User: The target is an AraC-like DNA-binding protein from Methylobacterium, and the binder is a 91-residue minibinder.
Target sequence: MLLAACLNGKPLPGGAKAPEALDEDGELAKAIRRYIKEQLADPDLGPDTICRQFALSRGRLYRLMRGSGTIATTIRRLRLVHAYGEIVAGRYTGSSAEVVAARSGFRQERSFRRAFVQEFSLSPAALQAKAETGLRTPLPASGLVIADWFNDL
Starting binder: QEVNLPALMLPFIEFMAKEYKFSKKQVKAVERVFDESVKKGLSLKETIKNMKKEAKKILKEKGDDQADFKVDDAFEMFIFMVKQIKKYMKQ

Modelled complex:
């Protein structure tokens, strides 16, 4: 409720002013990024759905997200990063590239493969092979820190 | 069953270097921060904090007025990736 009131330019309930340290544009941009991450699997996610969700004009959305490139580019990159993690975690098999692509919000597996190679310089299948032989092997002796790293998340 | 996090971090440093046009010297500076953090036994969270500091310094020295945002965004994507891996490895 308070966030929606701030986003729509309405005063806070009861006439109270927003907290003095509040950067409204910064907080709104964070909320939009969180929403994008939560909705990545929806292939319709885009500027229109974001504008509708946050009651924003297209112009306001572009100003809020400047420095990130286009909204479409941001969504595509997050989808590819999500897919990268799934493949490393072992949720990718040969024929399941369509499943990984769909879970990441891509309508077509071919478009996913092309974008993935463009972003990471290797195919989803090559990453899977690397994960099976190198990324998921036991850590080096100095790697007790690395195991603790994984658990810190 | 375990993931080699250095094998993930080094390609991420290359991604950042390509995206923000780091020189080879600047790439080595970020890699050194990573290596030193590992030697000290720092947590992933502390390691990322130190690497962010170095990457922000690099972009600010290049006159990039969006340095803080760009670096925070890049590492947020890396953290997102690591969290997805952790989630799926736990089942």
């Amino acid at each position: 409720m308070l966030l929606a009131a701030c986003l729509n330019g309405k005063p806070l309930p009861g006439g109270a002013k927003a907290p003095e340290a509040l950067d409204e544009d910064g907080e709104l941009a964070k909320a939009i990024r969180r929403y994008i991450k939560e909705q990545l699997a929806d292939p319709d996610l885009g500027p229109d759905t974001i504008c509708r969700q946050f009651a924003l004009s297209r112009g306001r959305l572009y100003r809020l997200m400047r420095g990130s490139g286009t909204i479409a580019t941001t969504i595509r990159r997050l989808r590819l990063v999500h897919a990268y993690g799934e493949i490393v975690a072992g949720r990718y098999t040969g024929s399941s590239a369509e499943v990984v692509a769909a879970r990441s919000g891509f309508r077509q597996e071919r478009s996913f493969r092309r974008a993935f190679v463009q972003e990471f310089s290797l195919s989803p299948a090559a990453l899977q092979a690397k994960a099976e032989t190198g990324l998921r092997t036991p850590l080096p002796a100095s790697g007790l820190v690395i195991a603790d790293w994984f658990n810190d998340l | 069953q375990e993931v080699n996090l250095p094998a993930l971090m080094l390609p991420f440093i290359e991604f950042m270097a390509k995206e923000y046009k780091f020189s080879k010297k600047q790439v080595k500076a970020v890699e050194r921060v990573f290596d030193e953090s590992v030697k000290k036994g720092l947590s992933l969270k502390e390691t990322i904090k130190n690497m962010k500091k170095e990457a922000k310094k690099i972009l600010k020295e290049k006159g990039d007025d969006q340095a803080d945002f760009k670096v925070d965004d890049a590492f947020e994507m890396f953290i997102f990736m690591v969290k997805q891996i952790k989630k799926y490895m736990k089942q």
The structures here are computed, and so is every gain, loss or neutral effect we discuss; none of it is measured. The first step is the substitution K to I at position 86, in the binder's helix 4. Is this variant likely to gain or lose affinity for the target?

Advisor: It is likely to lose affinity, by the prediction, so the starting design stays the best design so far. The side chain of K86 hydrogen-bonds to the backbone of the target's L153 and packs against F150 and L153. I86 packs on I146, A147 and F150 instead, and the modelled pose shifts. Isoleucine's side chain cannot hydrogen-bond, which probably matters here: the new greasy contacts don't make up for the lost bond.

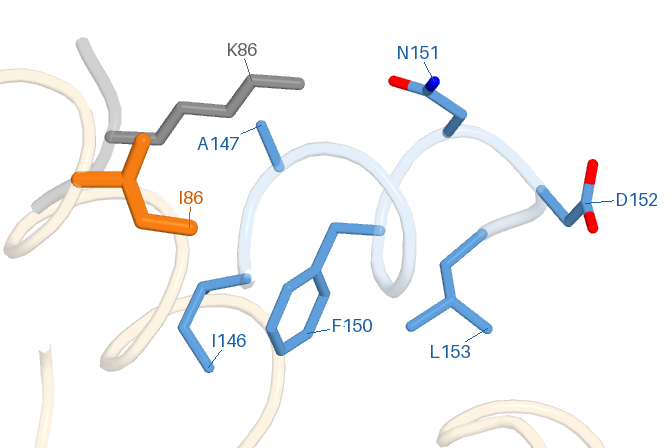
Close-up of K86I, with the old side chain in gray, the new one in orange and the target's I146, A147, F150, N151, D152 and L153 in blue. These views use one predicted model apiece and draw its polar contacts as dashes; the text goes by what most predictions agree on, which may be fewer bonds.

User: Next is I to V at position 85, also in helix 4. Would you classify its effect on binding as increased, decreased or unchanged?

Advisor: Decreased, according to the prediction, and the substitution is not kept. I85 sits against the target's G85, V88 and F150. With V85 the model no longer settles on a reliable placement, so there are no new contacts to read. Valine is also greasy but a little smaller, so the likely issue is how well the side chain's shape fills this spot.

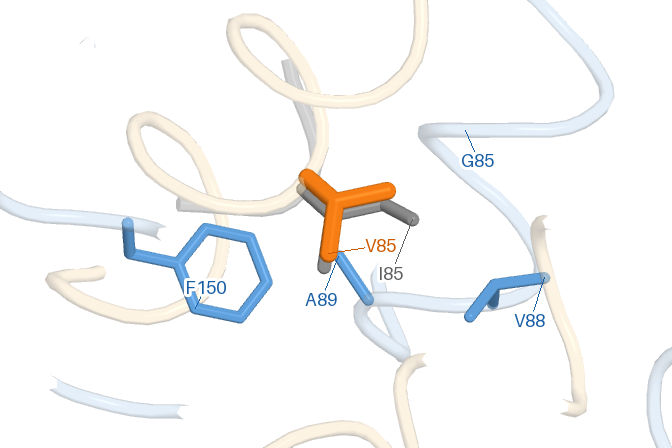
Close-up of I85V with the target's G85, V88, A89 and F150.

User: Now P to F at position 6, near the start of helix 1. Should it be considered a gain-of-binding variant?

Advisor: No, it is predicted to lose binding, and P6 stays. P6 is a compact residue resting on the target's I146. F6 gives no dependable pose. Phenylalanine is much bulkier, and there may be too little room for it beside I146.

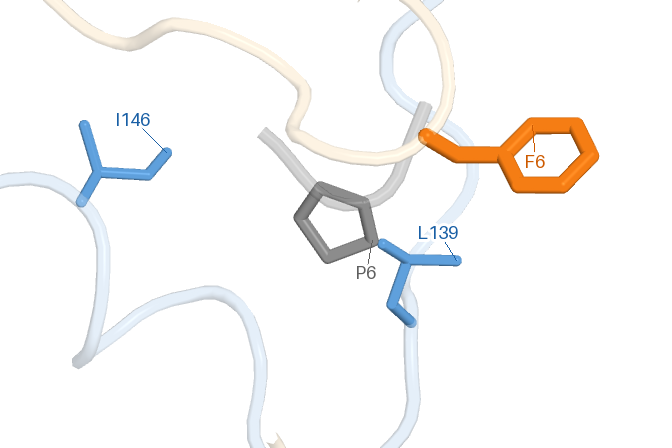
Close-up of P6F with the target's L139 and I146.

User: The next step makes two substitutions together: Q to M at position 66, in the loop before helix 4, and I to L at position 85. Is this variant better, worse or the same as the best design so far?

Advisor: Far worse, in the model's estimate, so neither is carried forward. Q66 only grazes the target's R66 and G67, while I85 packs on G85, V88 and F150. Neither new side chain can be placed with confidence. Leucine is the same size as isoleucine but branches differently, which again suggests that shape matters at position 85. Still, the pair was tried together, so the drop can't be assigned to either one.

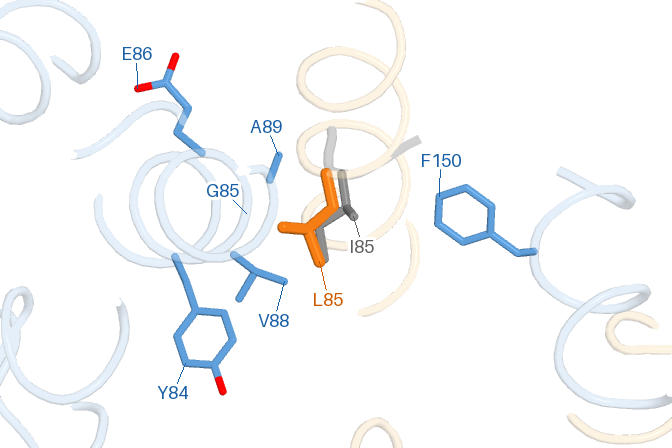
Close-up of I85L, laid onto the earlier design's pose, with the target's Y84, G85, E86, V88, A89 and F150.

User: Then M to E at position 77, in the middle of helix 4. Is it likely to make the binder stickier toward the target?

Advisor: No, it is likely to be much less sticky, and M77 stays. M77 packs on the target's R77 and L78. An acid might be expected to pair with R77, but no trustworthy pose shows it doing so. A charged group is a poor match for L78, which may be part of the cost.

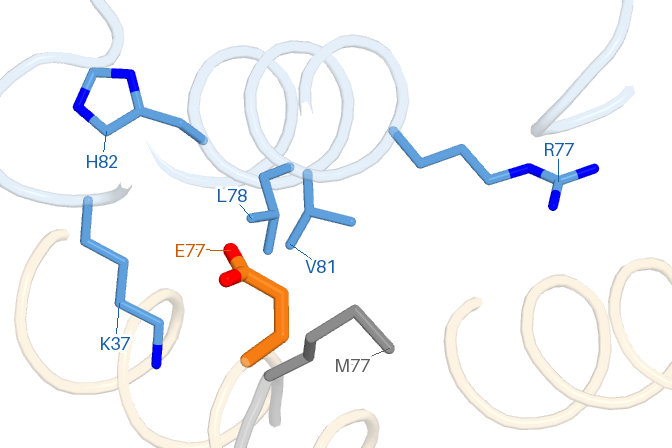
Close-up of M77E with the target's K37, R77, L78, V81 and H82.

User: What about F to L at position 80, also in helix 4? Is that variant likely to gain or lose affinity?

Advisor: It is likely to lose a great deal of affinity, on the prediction, so F80 remains. F80 lies across the target's K37, L40 and H82. For L80 the model finds no pose it can stand behind. Leucine is greasy too, but it is smaller and lacks the flat aromatic ring, so it probably covers this mixed patch less well.

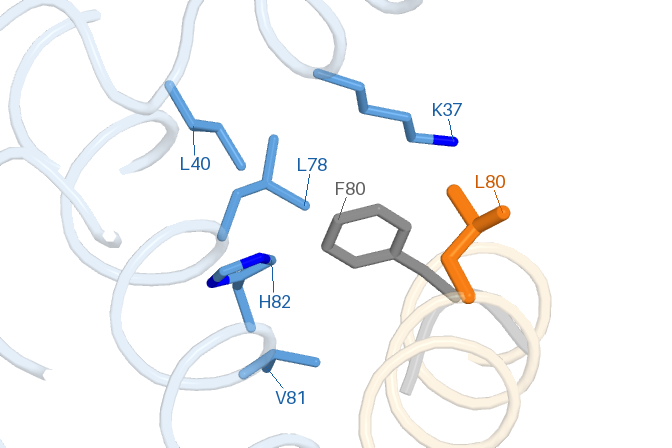
Close-up of F80L, laid onto the earlier design's pose, with the target's K37, L40, L78, V81 and H82.

User: Next, D to Y at position 73, toward the start of helix 4. Increased, decreased or unchanged binding?

Advisor: Strongly decreased, as predicted, and D73 is retained. D73 forms a salt bridge with the target's R33. Tyrosine is neutral and can't replace that charge pairing, a plausible part of the loss. With Y73 left without a confident placement, the contacts can't show whether that explains so large a drop.

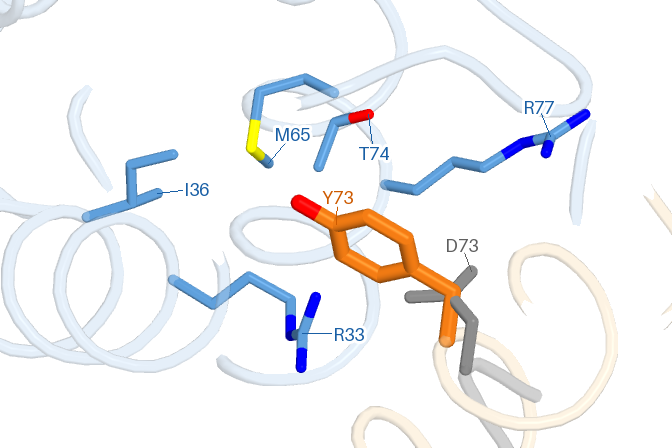
Close-up of D73Y with the target's R33, I36, M65, T74 and R77.

User: Now L to D at position 5, at the start of helix 1. Should this count as a gain-of-binding variant?

Advisor: No, it is predicted to lose binding heavily, and the best design so far is unchanged. L5 packs on the target's I146 and W149, a greasy surface. D5 would bring a negative charge there with no partner evident, which likely explains why the model can't place it reliably.

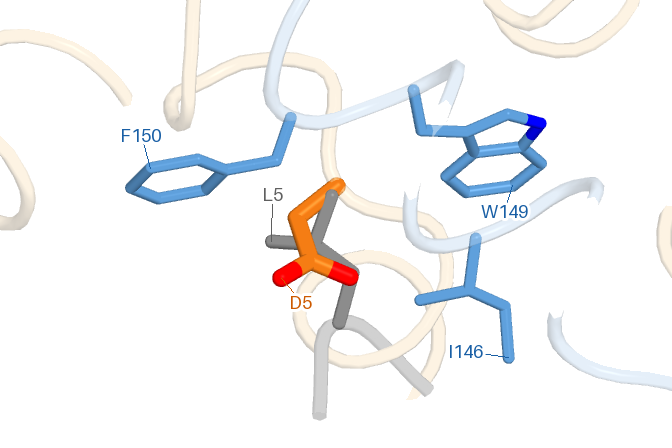
Close-up of L5D, laid onto the earlier design's pose, with the target's I146, W149 and F150.

User: And M to W at position 81, in helix 4? Is it better, worse or the same as the best design so far?

Advisor: Far worse, by the computed ranking, so M81 stays. M81 packs on the target's V81 and Y84. Tryptophan is greasy as well, but far larger and more rigid. The probable trouble is size, though without a settled pose no clash can be pointed to.

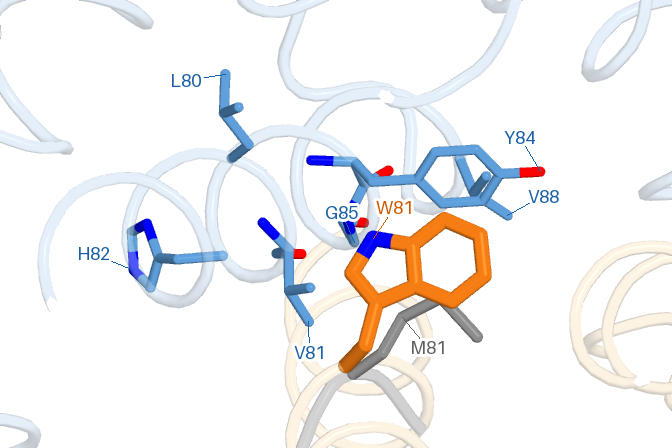
Close-up of M81W, laid onto the earlier design's pose, with the target's L80, V81, H82, Y84, G85 and V88.

User: Next is Q to A at position 84, in helix 4. Is it likely to make the binder stickier?

Advisor: Yes, it is predicted to be stickier, and A84 is carried forward in a new best design so far. Q84 packs on the target's H82, and the smaller A84 still does. Around it, M77 now also reaches V81, F80 reaches L78 and Y88 reaches H82. A small side chain may let this helix sit closer, so that its neighbors do more.

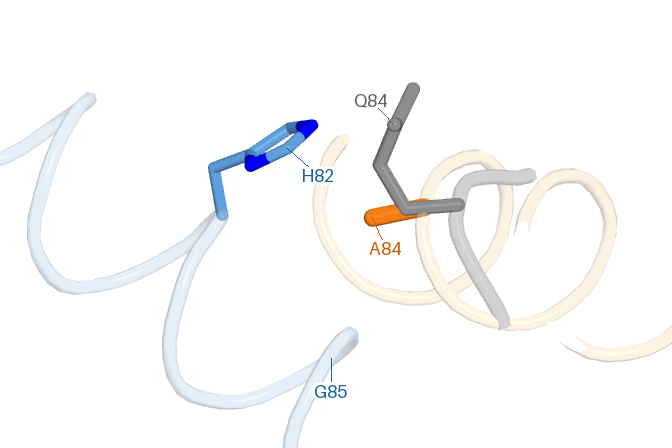
Close-up of Q84A with the target's H82 and G85.

User: On that design, the next step is D to F at position 73. Is the variant likely to gain or lose affinity?

Advisor: It is likely to lose affinity, and by a large margin, in the prediction. D73 is kept. In the current model D73 has no steady contact with the target, and F73 has no confident pose. The contacts therefore don't explain this result.

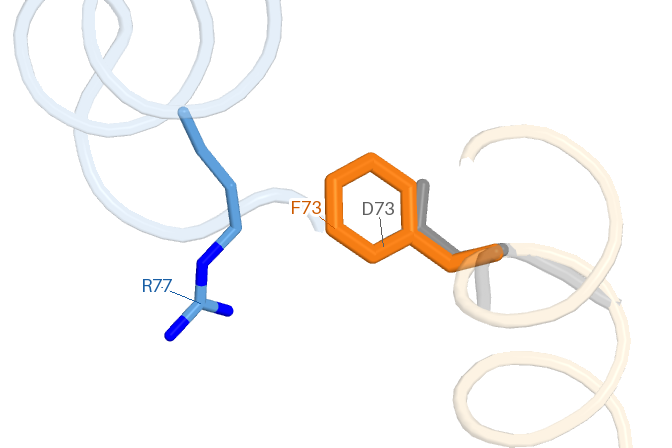
Close-up of D73F, laid onto the earlier design's pose, with the target's R77.

User: Now two together: P to Y at position 6 in helix 1, and M to F at position 77 in helix 4. How would you classify the effect on binding?

Advisor: Strongly decreased, the prediction says, and both original residues stay. P6 now makes only slight contact with the target's L139, while M77 packs on R77, L78 and V81. The model can't position either replacement convincingly. Both bring in a bulky, rigid ring, so crowding is a reasonable guess, but the result doesn't say at which position.

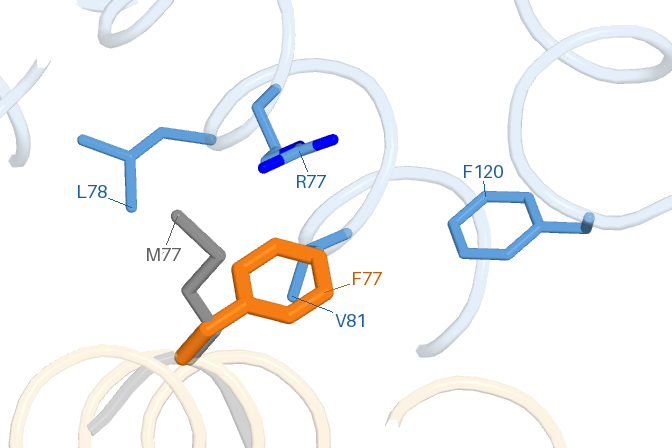
Close-up of M77F, laid onto the earlier design's pose, with the target's R77, L78, V81 and F120.

User: Another pair: A to V at position 7 in helix 1, and F to M at position 69, at the start of helix 4. Is this a gain-of-binding variant?

Advisor: No, it is expected to lose binding, so neither is adopted. M69 still packs on the target's G67, as F69 did. A7 only lightly touched L135, whereas V7 makes a backbone hydrogen bond to Y84. Nearby, N4 loses its backbone-to-backbone hydrogen bond with L135 and its packing on L139. M89 gains contact with F150. The losses at N4 may outweigh the gains, but neither substitution can be singled out.

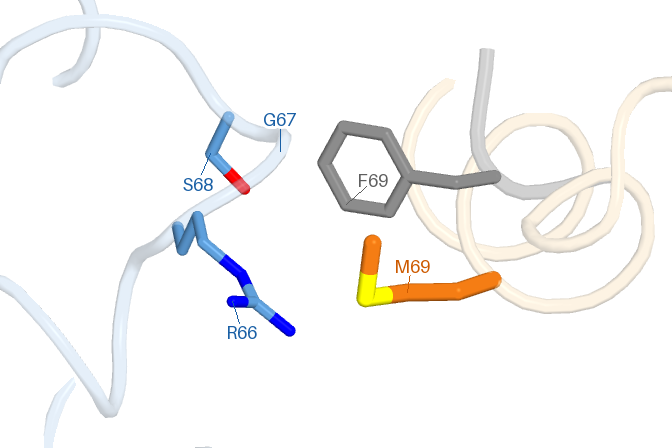
Close-up of F69M with the target's R66, G67 and S68.

User: Next, K to E at position 45, in helix 3. Better, worse or the same as the best design so far?

Advisor: Far worse, as modelled, and K45 is retained. K45 packs on the target's D152, where its positive charge suits the acid. E45 would set negative against negative, so repulsion is the likely reason. The model offers no confident pose to confirm it.

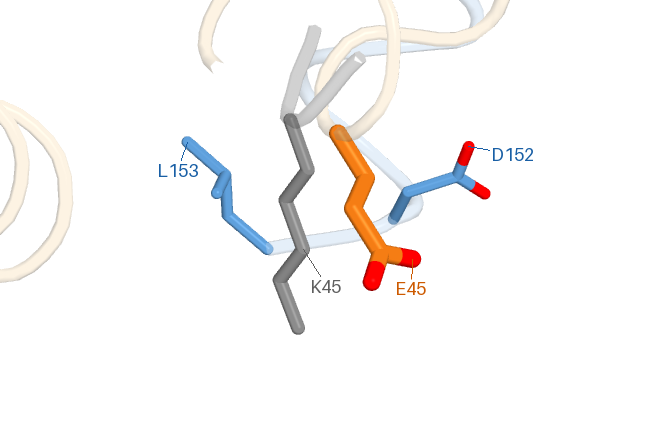
Close-up of K45E with the target's D152 and L153.

User: Then P to E at position 11 in helix 1, together with E to D at position 76 in helix 4. Is this pair likely to make the binder stickier?

Advisor: Yes, it is predicted to be stickier, and both substitutions are carried forward. P11 hardly met the target's Y84, while E11 forms a salt bridge with K130. D76 keeps the salt bridges that E76 had with R33 and K37. K86 also regains its side-chain hydrogen bond to the backbone of L153, though F15 loses its contact with E119 and L44 its backbone hydrogen bond to D152. The added charge pair at K130 may help, but the two changes aren't tested apart.

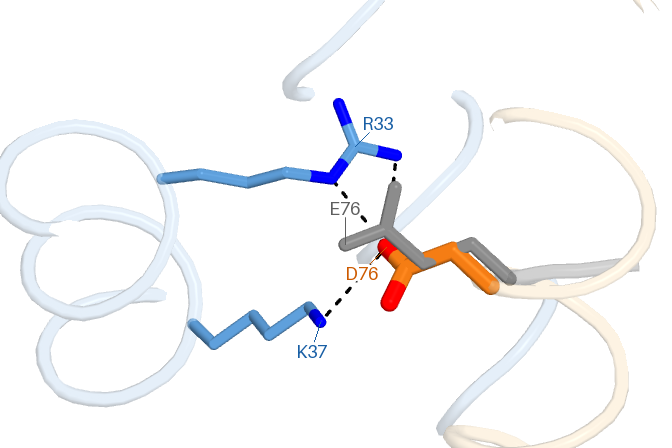
Close-up of E76D with the target's R33 and K37.

User: From there, F to Y at position 15, in helix 1. Is it likely to gain or lose affinity?

Advisor: It is likely to gain affinity, by the prediction, and Y15 joins the best design so far. F15 packs on the target's F120. Y15 keeps that contact, packs on E119 too and hydrogen-bonds to it. Tyrosine's hydroxyl, added to a similar ring, probably accounts for the gain.

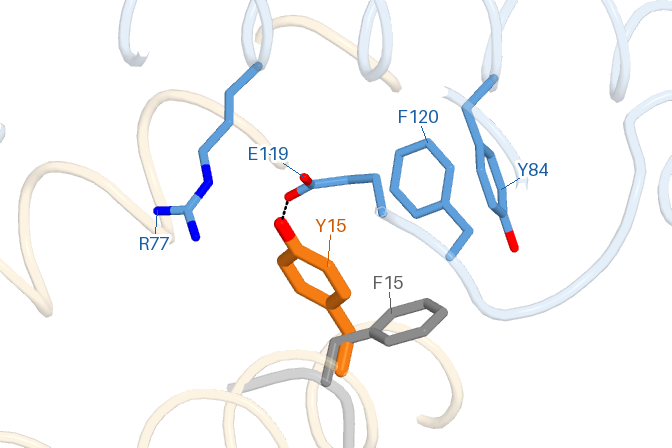
Close-up of F15Y with the target's R77, Y84, E119 and F120.

User: Next is Y to A at position 88, near the end of helix 4. Increased, decreased or unchanged?

Advisor: About unchanged, on the prediction, so the best design so far keeps Y88. Y88 packs on the target's H82, E86, R91 and R103, and its backbone hydrogen-bonds to R91. A88 keeps the backbone bond and the packing on R91 but gives up the rest. Elsewhere, L44 gains a backbone hydrogen bond to D152, while contacts by E2, T47 and M89 are lost. The contacts alone would suggest a loss, so they don't explain the even result.

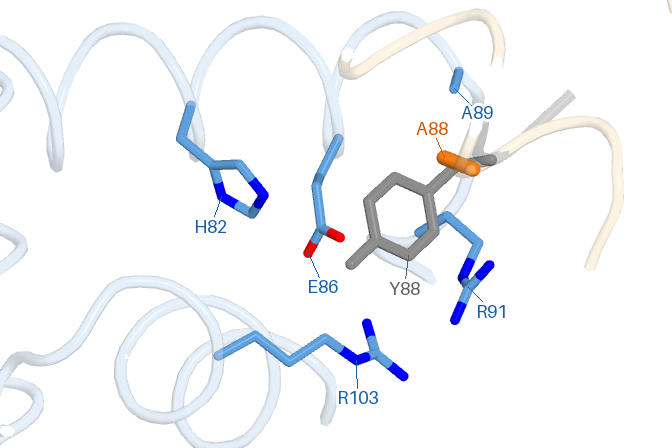
Close-up of Y88A with the target's H82, E86, A89, R91 and R103.

User: Now E to M at position 2, in the loop before helix 1, with D to F at position 73. Should the pair be considered a gain of binding?

Advisor: No, binding is predicted to be about neutral, and neither is kept. E2's side chain hydrogen-bonds to the backbone of the target's L139; M2 merely skims L135 to L139. D73 has a salt bridge with R33 in this design. F73 gives that up but packs on R33, S68, T74 and L78, and F69 gains contact with M65 and R66. New packing may offset the lost polar bonds, though the pair can't be separated.

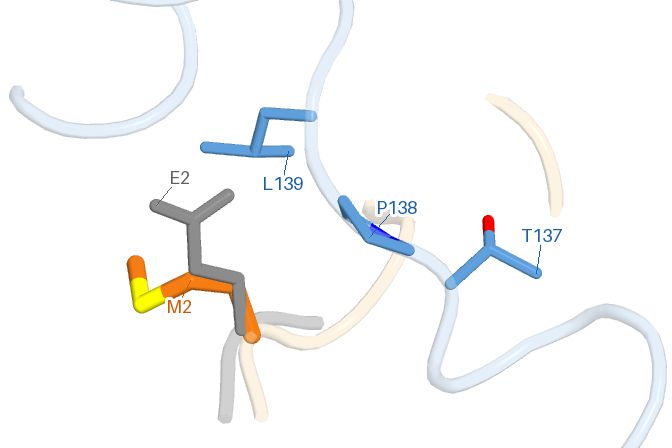
Close-up of E2M with the target's T137, P138 and L139.

User: So which design is the best overall?

Advisor: The one reached with F15Y. It differs from the start by P11E, F15Y, E76D and Q84A, and is predicted to bind far better.
Final binder: QEVNLPALMLEFIEYMAKEYKFSKKQVKAVERVFDESVKKGLSLKETIKNMKKEAKKILKEKGDDQADFKVDDAFDMFIFMVKAIKKYMKQ

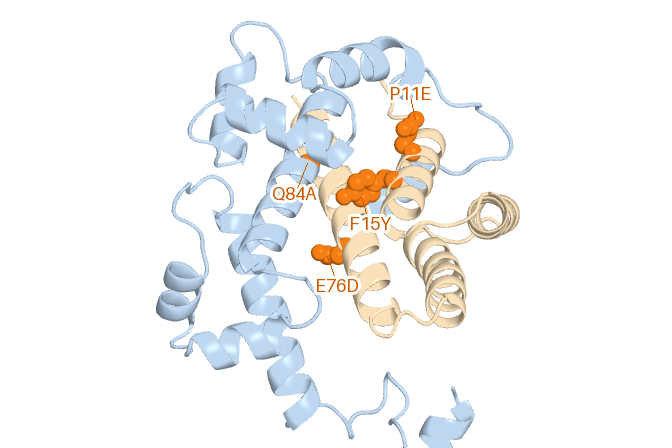
The whole final complex, with the target in pale blue, the binder in pale orange and the side chains that differ from the start as orange spheres.

User: What does this target want from a binder?

Advisor: The predictions favor greasy side chains along one face of helix 4. M77, F80, M81 and I85 cover the target's L78, V81, H82, G85 and V88, and every replacement tried at these four positions came out worse, although two of those tests included a second substitution. Position 84 favors something small: alanine beat glutamine.

At the start of helix 1, L5 should stay greasy against I146 and W149, and P6 compact, since bulky rings there did poorly, once alone and once in a pair.

Around this core, charges should be matched. The models favor acids at 76, facing R33 and K37, and at 11, facing K130, though the gain at 11 came alongside the change at 76. Lysine suits 45, near D152, and 86, where it reaches the backbone at the target's end. Tyrosine suits 15, beside E119 and F120.

Two positions are less clear. At 73, aspartate is the safer choice, since aromatic rings there were far worse twice, yet phenylalanine was about neutral when paired with E2M. At 88, alanine did about as well as tyrosine, so that side chain seems open to change.

What to avoid is a charge on the greasy patches, an acid near D152, and extra bulk at positions 6 and 81.